Sequence changes in a minibinder against acyl carrier protein

The target is acyl carrier protein from Rhizosoleniaceae.

Target sequence: MSLILQEVQEILSYQFSLKKTEIQPETKFELELGADSRDLLELMAAFEITFDIEIEYEDVVHIITVQDAIDYIEKKKIARDDLYKNLG

Starting binder, the first baseline: QDAFDAVEAAVNSPGADRESLLEALWDMREEVVRAAAEHRDDEGEREVDREFFEVLKKWLRNRASDDVSELVADLREAERDFRRILAEVRRR

The structures and binding effects reported here are computed, not measured; however plausible, they remain predictions.

1. The first mutant carries L56A. L56 sits in binder helix 3, where its side chain packs against L41 and E42 of the target. Per the prediction, L56A appears to compromise binding severely, and the baseline stays as it is. The modeled complex no longer settles into a reliable arrangement, so no contacts can be read for A56. A likely reason is size: alanine keeps the apolar character of leucine but offers much less surface to cover L41.

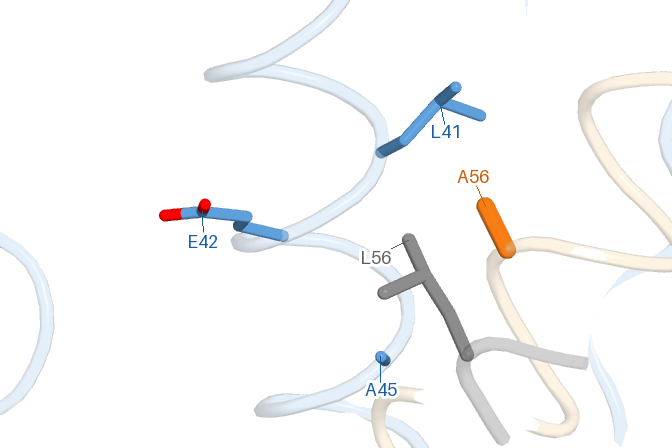
Close-up of L56A, with the old side chain in gray, the new one in orange and target residues L41, E42 and A45 in blue. In every panel, a dashed line is a polar contact in that particular model; some don't hold up in repeat predictions, and the text doesn't count them.

2. The next mutant combines L22R/R50Q. L22, in binder helix 2, only grazes target R38 and E42. R50, in helix 3, lies against target Y57 and forms a salt bridge with target E58. With L22R/R50Q, the predicted association of this binder with the target seems to deteriorate, and the baseline is kept. Neither new residue has a dependable modeled position. Glutamine is uncharged and cannot replace the salt bridge to E58, which may contribute, but the two changes are not separated here.

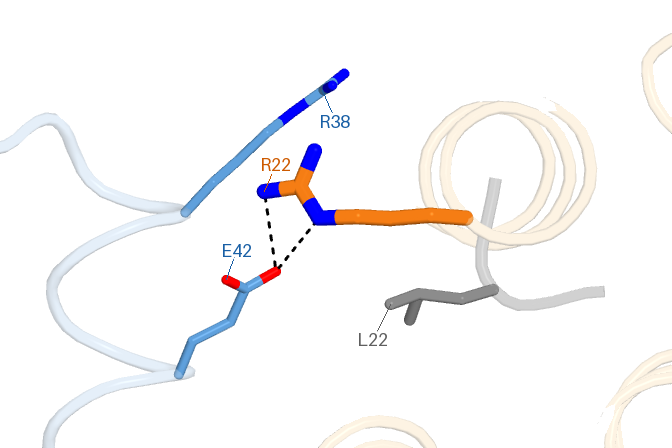
Close-up of L22R, with target residues R38 and E42.

3. This mutant carries F53Y. F53 is in the middle of binder helix 3 and spreads over target L41, M44, A45, I55 and Y57. The modeled complex suggests that F53Y, versus the baseline, loosens binding to the target, so F53 stays. Y53 still rests on L41, M44 and A45 but no longer reaches I55 or Y57, and binder K57 loses its H-bond to the backbone of I55. The added hydroxyl probably suits this largely apolar patch less well than a plain phenyl ring.

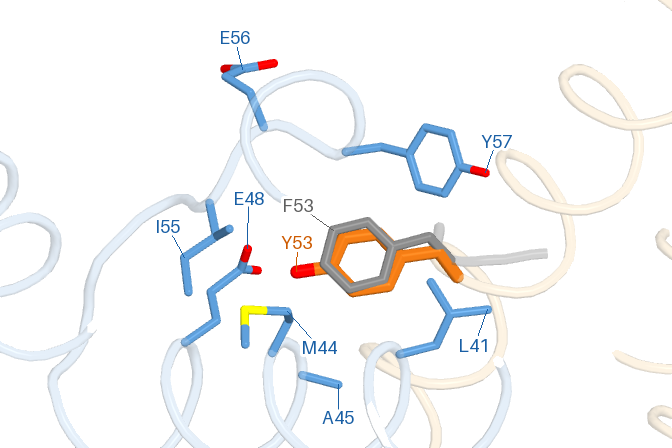
Close-up of F53Y, with target residues that include L41, M44, A45, I55 and Y57.

4. The change here is D49S, in binder helix 3. D49 packs against target Y57 and H-bonds to it. Per the prediction, D49S appears to boost binding by a large margin, and the mutant becomes the new baseline. S49 still packs on Y57, without the H-bond. Elsewhere, binder E19 gains a salt bridge with target R38, L22 now packs on R38, and W26 reaches target S37. Removing a negative charge close to acidic E58 of the target may outweigh the lost H-bond.

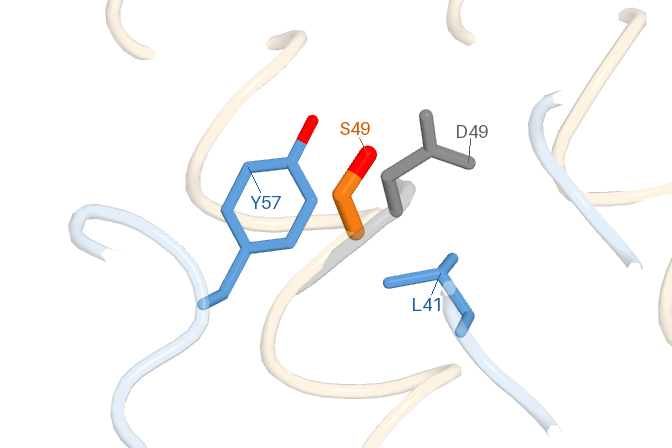
Close-up of D49S, with target residues L41 and Y57.

5. This mutant carries K57G. K57, in binder helix 3, packs along target A45 and E48, pairs its charge with E48 and H-bonds to the backbone of I55. With K57G, the predicted association of this binder with the target seems to deteriorate sharply, and K57 is retained. The model gives no trustworthy placement for the mutant. Glycine has no side chain with which to replace either the packing or the salt bridge, which is the simplest explanation for the loss.

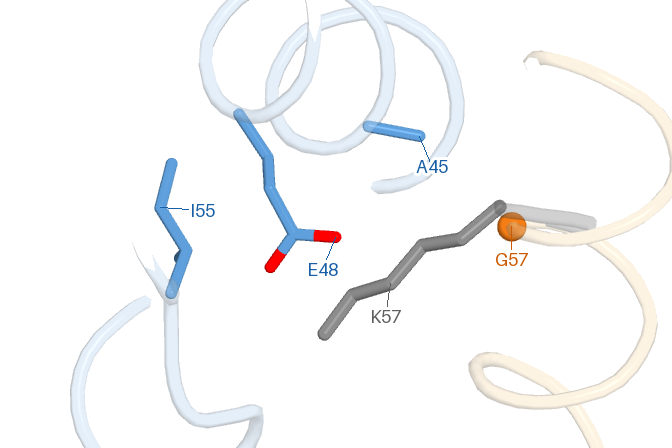
Close-up of K57G, laid onto the earlier design's pose, with target residues A45, E48 and I55.

6. Two changes in binder helix 3 are made together, E45T/L56I. E45 H-bonds to target Y57, while L56 packs on target L41, E42 and A45. The modeled complex suggests that E45T/L56I, versus the baseline, greatly loosens binding to the target, and neither change is carried forward. The new contacts cannot be assigned with any confidence. Isoleucine is as apolar as leucine but branches nearer the backbone, so it may fill the L41/A45 surface differently; the share due to E45T remains unknown.

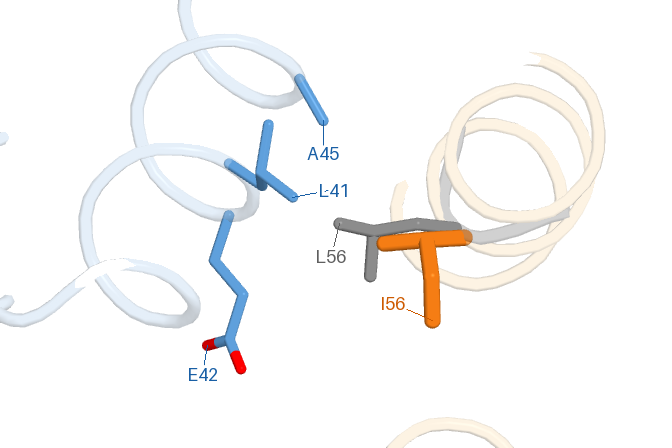
Close-up of L56I, laid onto the earlier design's pose, with target residues L41, E42 and A45.

7. This mutant combines F53V/E77R. F53 covers target L41, M44, A45, I55 and Y57 from helix 3; E77, in helix 4, has no steady contact with the target. Per the prediction, F53V/E77R appears to boost binding, and both changes enter the new baseline. V53 keeps L41, M44 and A45 but gives up I55 and Y57. Binder W26 reaches L41, R29 H-bonds to Y57 and R46 packs on E58, while R50 loses its contacts with Y57 and E58. A compact, wholly apolar side chain probably suits the patch at position 53, though E77R may also contribute.

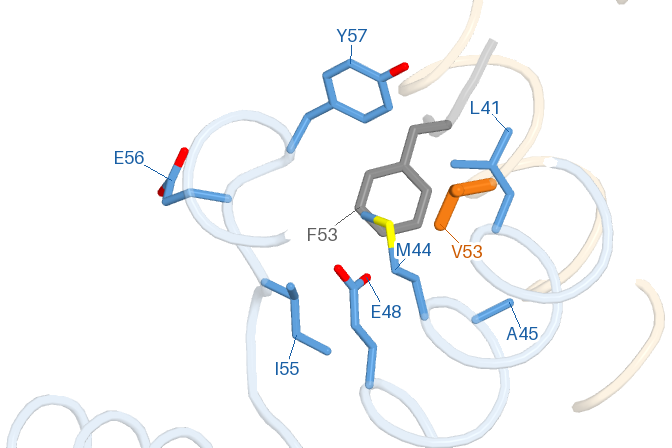
Close-up of F53V, with target residues that include L41, M44, A45, I55 and Y57.

8. The mutant A24G/L60W changes helices 2 and 3. A24 has no steady target contact; L60 packs on target A45, A46 and I49. With A24G/L60W, the predicted association of this binder with the target seems to deteriorate markedly, and the baseline is unchanged. W60 stretches to target I11 and Y14 while keeping A46 and I49, and binder R63 also meets Y14. In exchange, the E19 salt bridge with R38, the W26 contact with S37 and the R29 H-bond to Y57 disappear. The bulk of tryptophan may disturb the fit, but this pair alone cannot show which change matters.

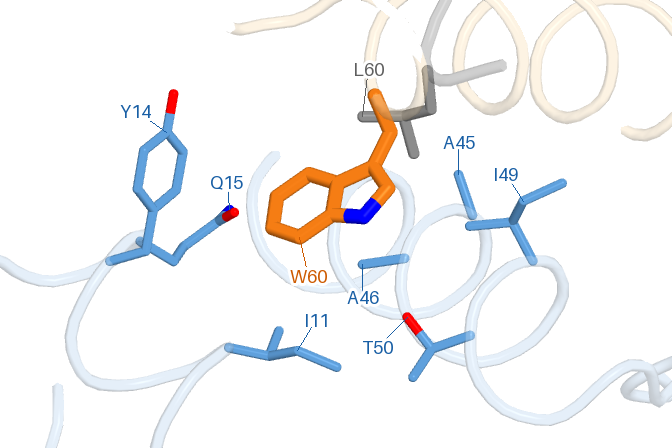
Close-up of L60W in the A24G/L60W mutant, with target residues that include I11, Y14, A45, A46 and I49.

9. Here R46I/E54K alters two charged residues of binder helix 3. R46 packs on target Y57 and E58 and forms a salt bridge with E58; E54 lies near target E48, which has the same charge. The modeled complex suggests that R46I/E54K, versus the baseline, loosens binding to the target, so both original residues stay. I46 still packs on Y57 and E58 but cannot form the salt bridge, a plausible cost. K54 removes the like charge yet finds no steady partner. Contacts from E19 to R38, W26 to S37 and V53 to L41 are also lost.

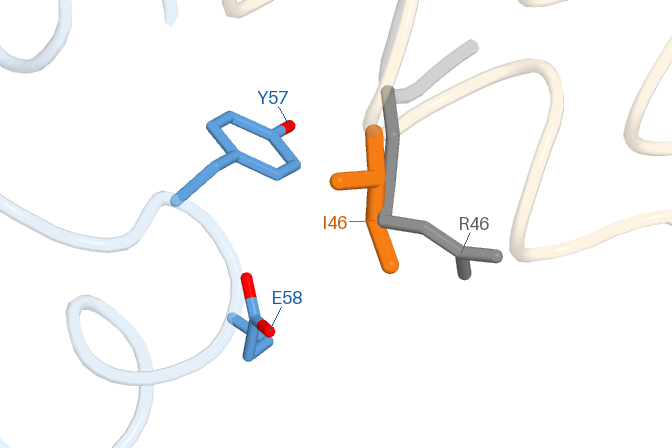
Close-up of R46I, with target residues Y57 and E58.

10. This mutant joins W26Q in helix 2 with L56V in helix 3. W26 packs on target S37, R38 and L41, and L56 on target E42 and A45. Per the prediction, W26Q/L56V appears to compromise binding heavily, and the baseline is kept. No reliable interface emerges from the model. Both changes reduce apolar surface, and glutamine also replaces an aromatic ring with a polar group, so weaker packing is a reasonable inference. Their separate effects cannot be told apart.

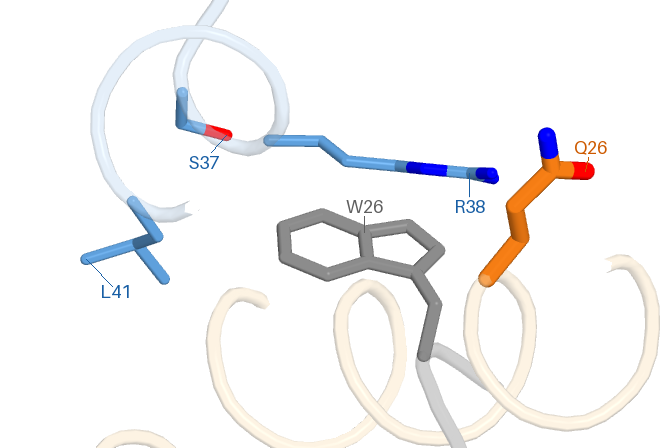
Close-up of W26Q, laid onto the earlier design's pose, with target residues S37, R38 and L41.

11. L60W is now made alone. As before, L60 packs on target A45, A46 and I49. With L60W, the predicted association of this binder with the target seems to deteriorate, and L60 stays. W60 again reaches I11 and Y14, R63 packs on Y14, and L56 regains L41. The same contacts from E19, W26 and R29 vanish as in the pair with A24G. Tryptophan is therefore unfavorable by itself, probably because its bulk shifts the surrounding fit. The larger loss in the pair suggests that A24G adds harm.

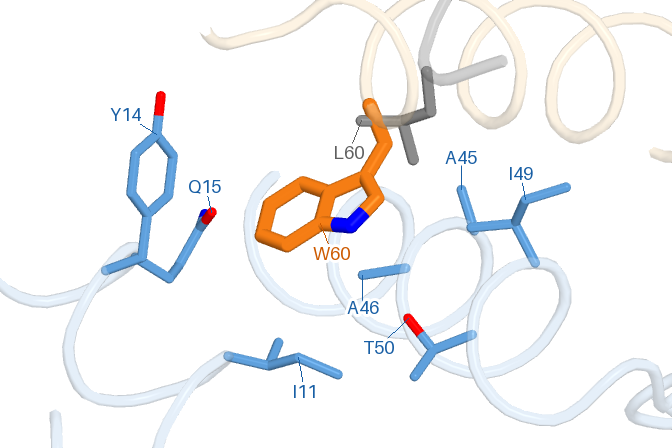
Close-up of L60W made alone, with target residues that include I11, Y14, A45, A46 and I49.

12. The change is E79L, in binder helix 4, where E79 has no steady target contact. The modeled complex suggests that E79L, versus the baseline, loosens binding to the target, and E79 is retained. L79 does not touch the target either. W26 gains E42 but loses S37, and both the E19 salt bridge with R38 and the R29 H-bond to Y57 are gone. The contacts do not show how a change at this distance produces these shifts.

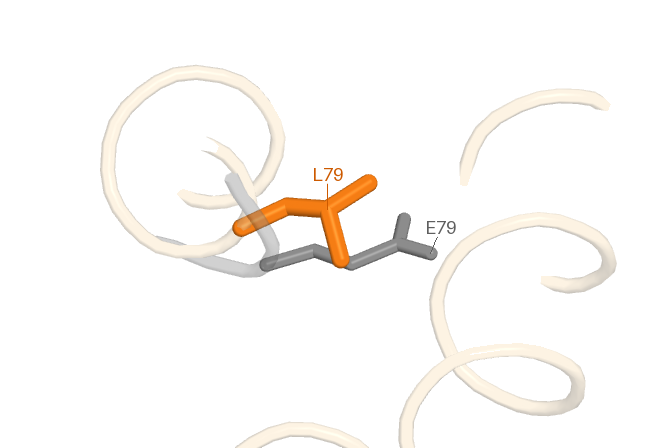
Close-up of E79L, with no target residue close enough to be drawn.

13. This mutant carries E8Q in binder helix 1. E8 has no steady contact with the target. Per the prediction, E8Q appears to be neutral, and the baseline remains as it is. Q8 makes no steady contact either, and no other contact is seen to change. Losing one negative charge here seems to matter little, as might be expected away from the interface.

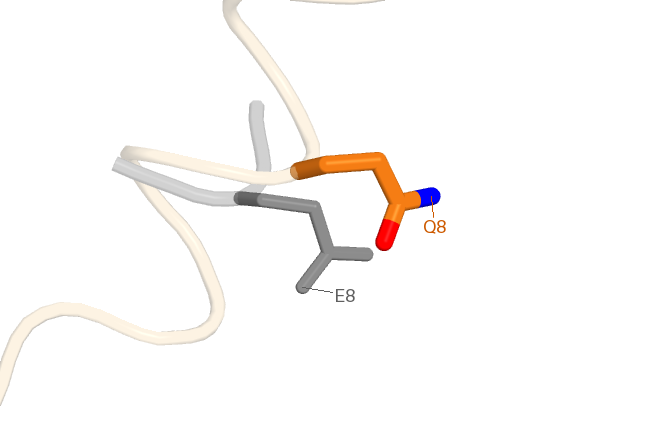
Close-up of E8Q, with no target residue close enough to be drawn.

14. R46F/K57Y replaces two basic residues of helix 3 with aromatic ones. R46 packs on target Y57 and E58 and pairs with E58; K57 packs on target A45, E48 and I49 and pairs with E48. With R46F/K57Y, the predicted association of this binder with the target seems to deteriorate severely, and neither change is kept. The mutant has no dependable modeled interface. Aromatic rings can pack but cannot replace two salt bridges to acidic residues, a likely cause that cannot be divided between the positions.

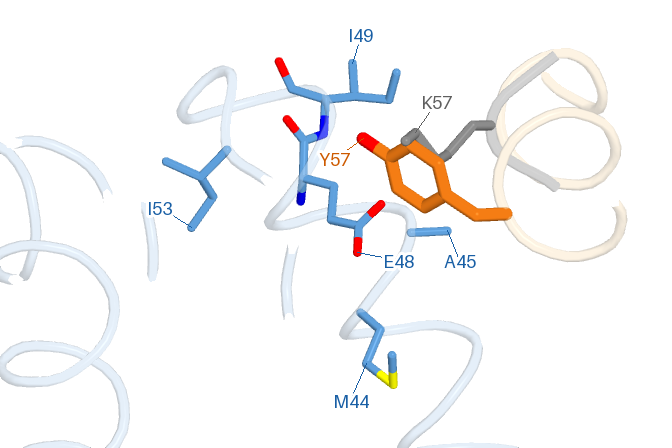
Close-up of K57Y, laid onto the earlier design's pose, with target residues that include A45, E48 and I49.

15. V11I/L56A pairs a helix 1 change with one in helix 3. V11 has no steady target contact, whereas L56 packs on target E42 and A45. The modeled complex suggests that V11I/L56A, versus the baseline, greatly loosens binding to the target, and the baseline stands. A56 leaves only a faint contact with A45, and the E19 salt bridge with R38 is lost. The shortened side chain at 56 is the likelier cause, since L56A is also strongly unfavorable alone in the starting binder, but V11I is not tested separately.

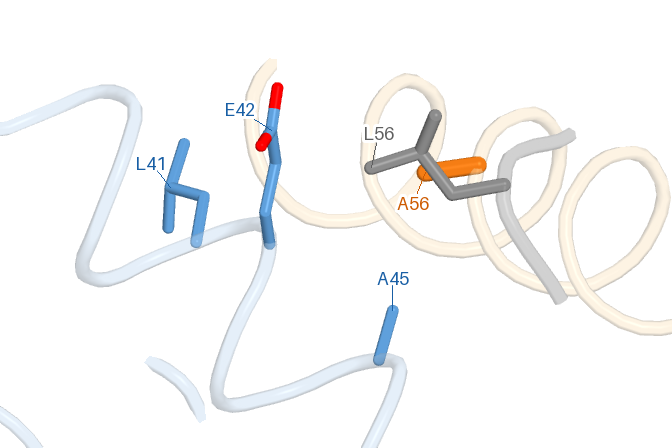
Close-up of L56A in the V11I/L56A mutant, with target residues L41, E42 and A45.

16. The change is S65D, in the loop after binder helix 3. S65 has no steady contact with the target. Per the prediction, S65D appears to be neutral, and the baseline is unchanged. D65 also stays clear of the target. L60 loses its contact with I49, with no evident penalty. The added negative charge is probably too remote from the interface to matter much.

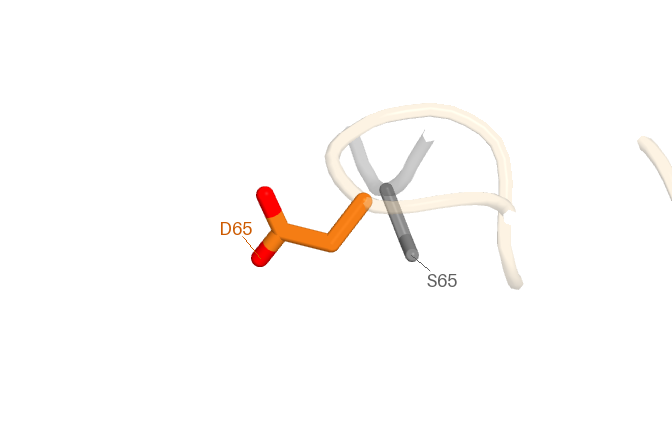
Close-up of S65D, with no target residue close enough to be drawn.

17. This mutant carries I85T in binder helix 4, where I85 has no steady target contact. With I85T, the predicted association of this binder with the target seems to deteriorate severely, and I85 is kept. T85 does not meet the target, while W26 loses S37 and R29 loses its H-bond to Y57. Those losses also accompany milder declines, so they do not explain the size of this one. Threonine is more polar than isoleucine and may weaken packing within the binder itself.

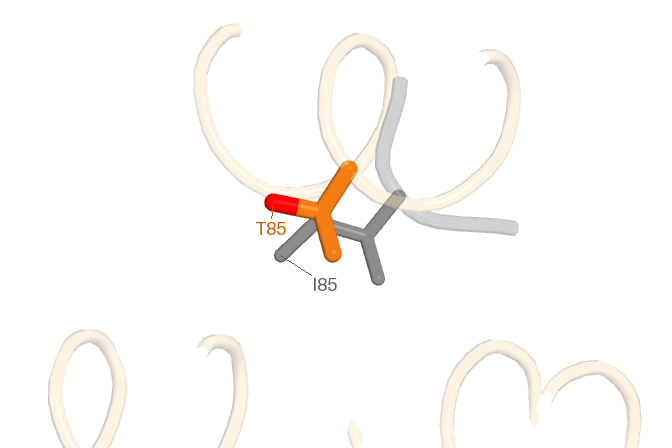
Close-up of I85T, with no target residue close enough to be drawn.

The best design overall is the baseline carrying D49S/F53V/E77R, which is predicted to bind far better than the starting binder.

Final binder: QDAFDAVEAAVNSPGADRESLLEALWDMREEVVRAAAEHRDDEGEREVSREFVEVLKKWLRNRASDDVSELVADLRRAERDFRRILAEVRRR

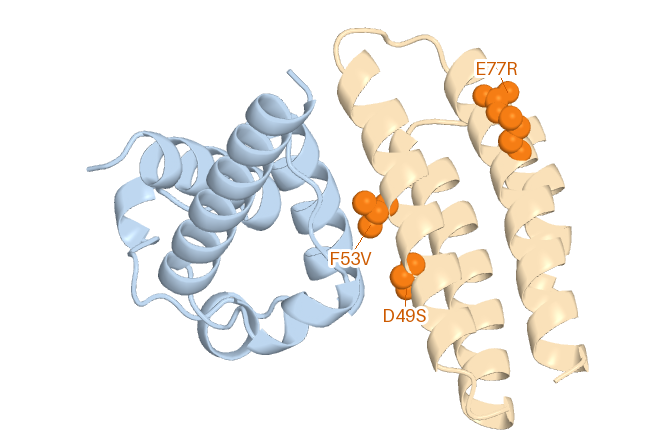
The whole final complex, with the target in pale blue, the binder in pale orange and the side chains that differ from the start as orange spheres.

What the predictions favor for this target is an apolar strip on binder helix 3 bordered by basic residues. Leucine at 56 should be kept against L41, E42 and A45: alanine fails alone, and isoleucine and valine fail in combinations. Position 53 favors a compact apolar residue over tyrosine, with the caveat that valine arrives together with E77R. Leucine at 60 is preferred to tryptophan, even though tryptophan reaches more of the target.

The target's acidic residues favor lysine at 57, facing E48, and probably arginine at 46, facing E58, although R46 is replaced only in combinations. At 49, beside Y57, uncharged serine is favored over aspartate. Tryptophan at 26 offers broad packing on S37, R38 and L41, but its own importance is not isolated. Whether E54 should change, given its closeness to E48, also remains open.

Polar or undersized replacements in the apolar strip are best avoided, as is the loss of basic side chains facing E48 and E58. Positions away from the target also deserve care: E8Q and S65D are tolerated, but E79L and especially I85T are not.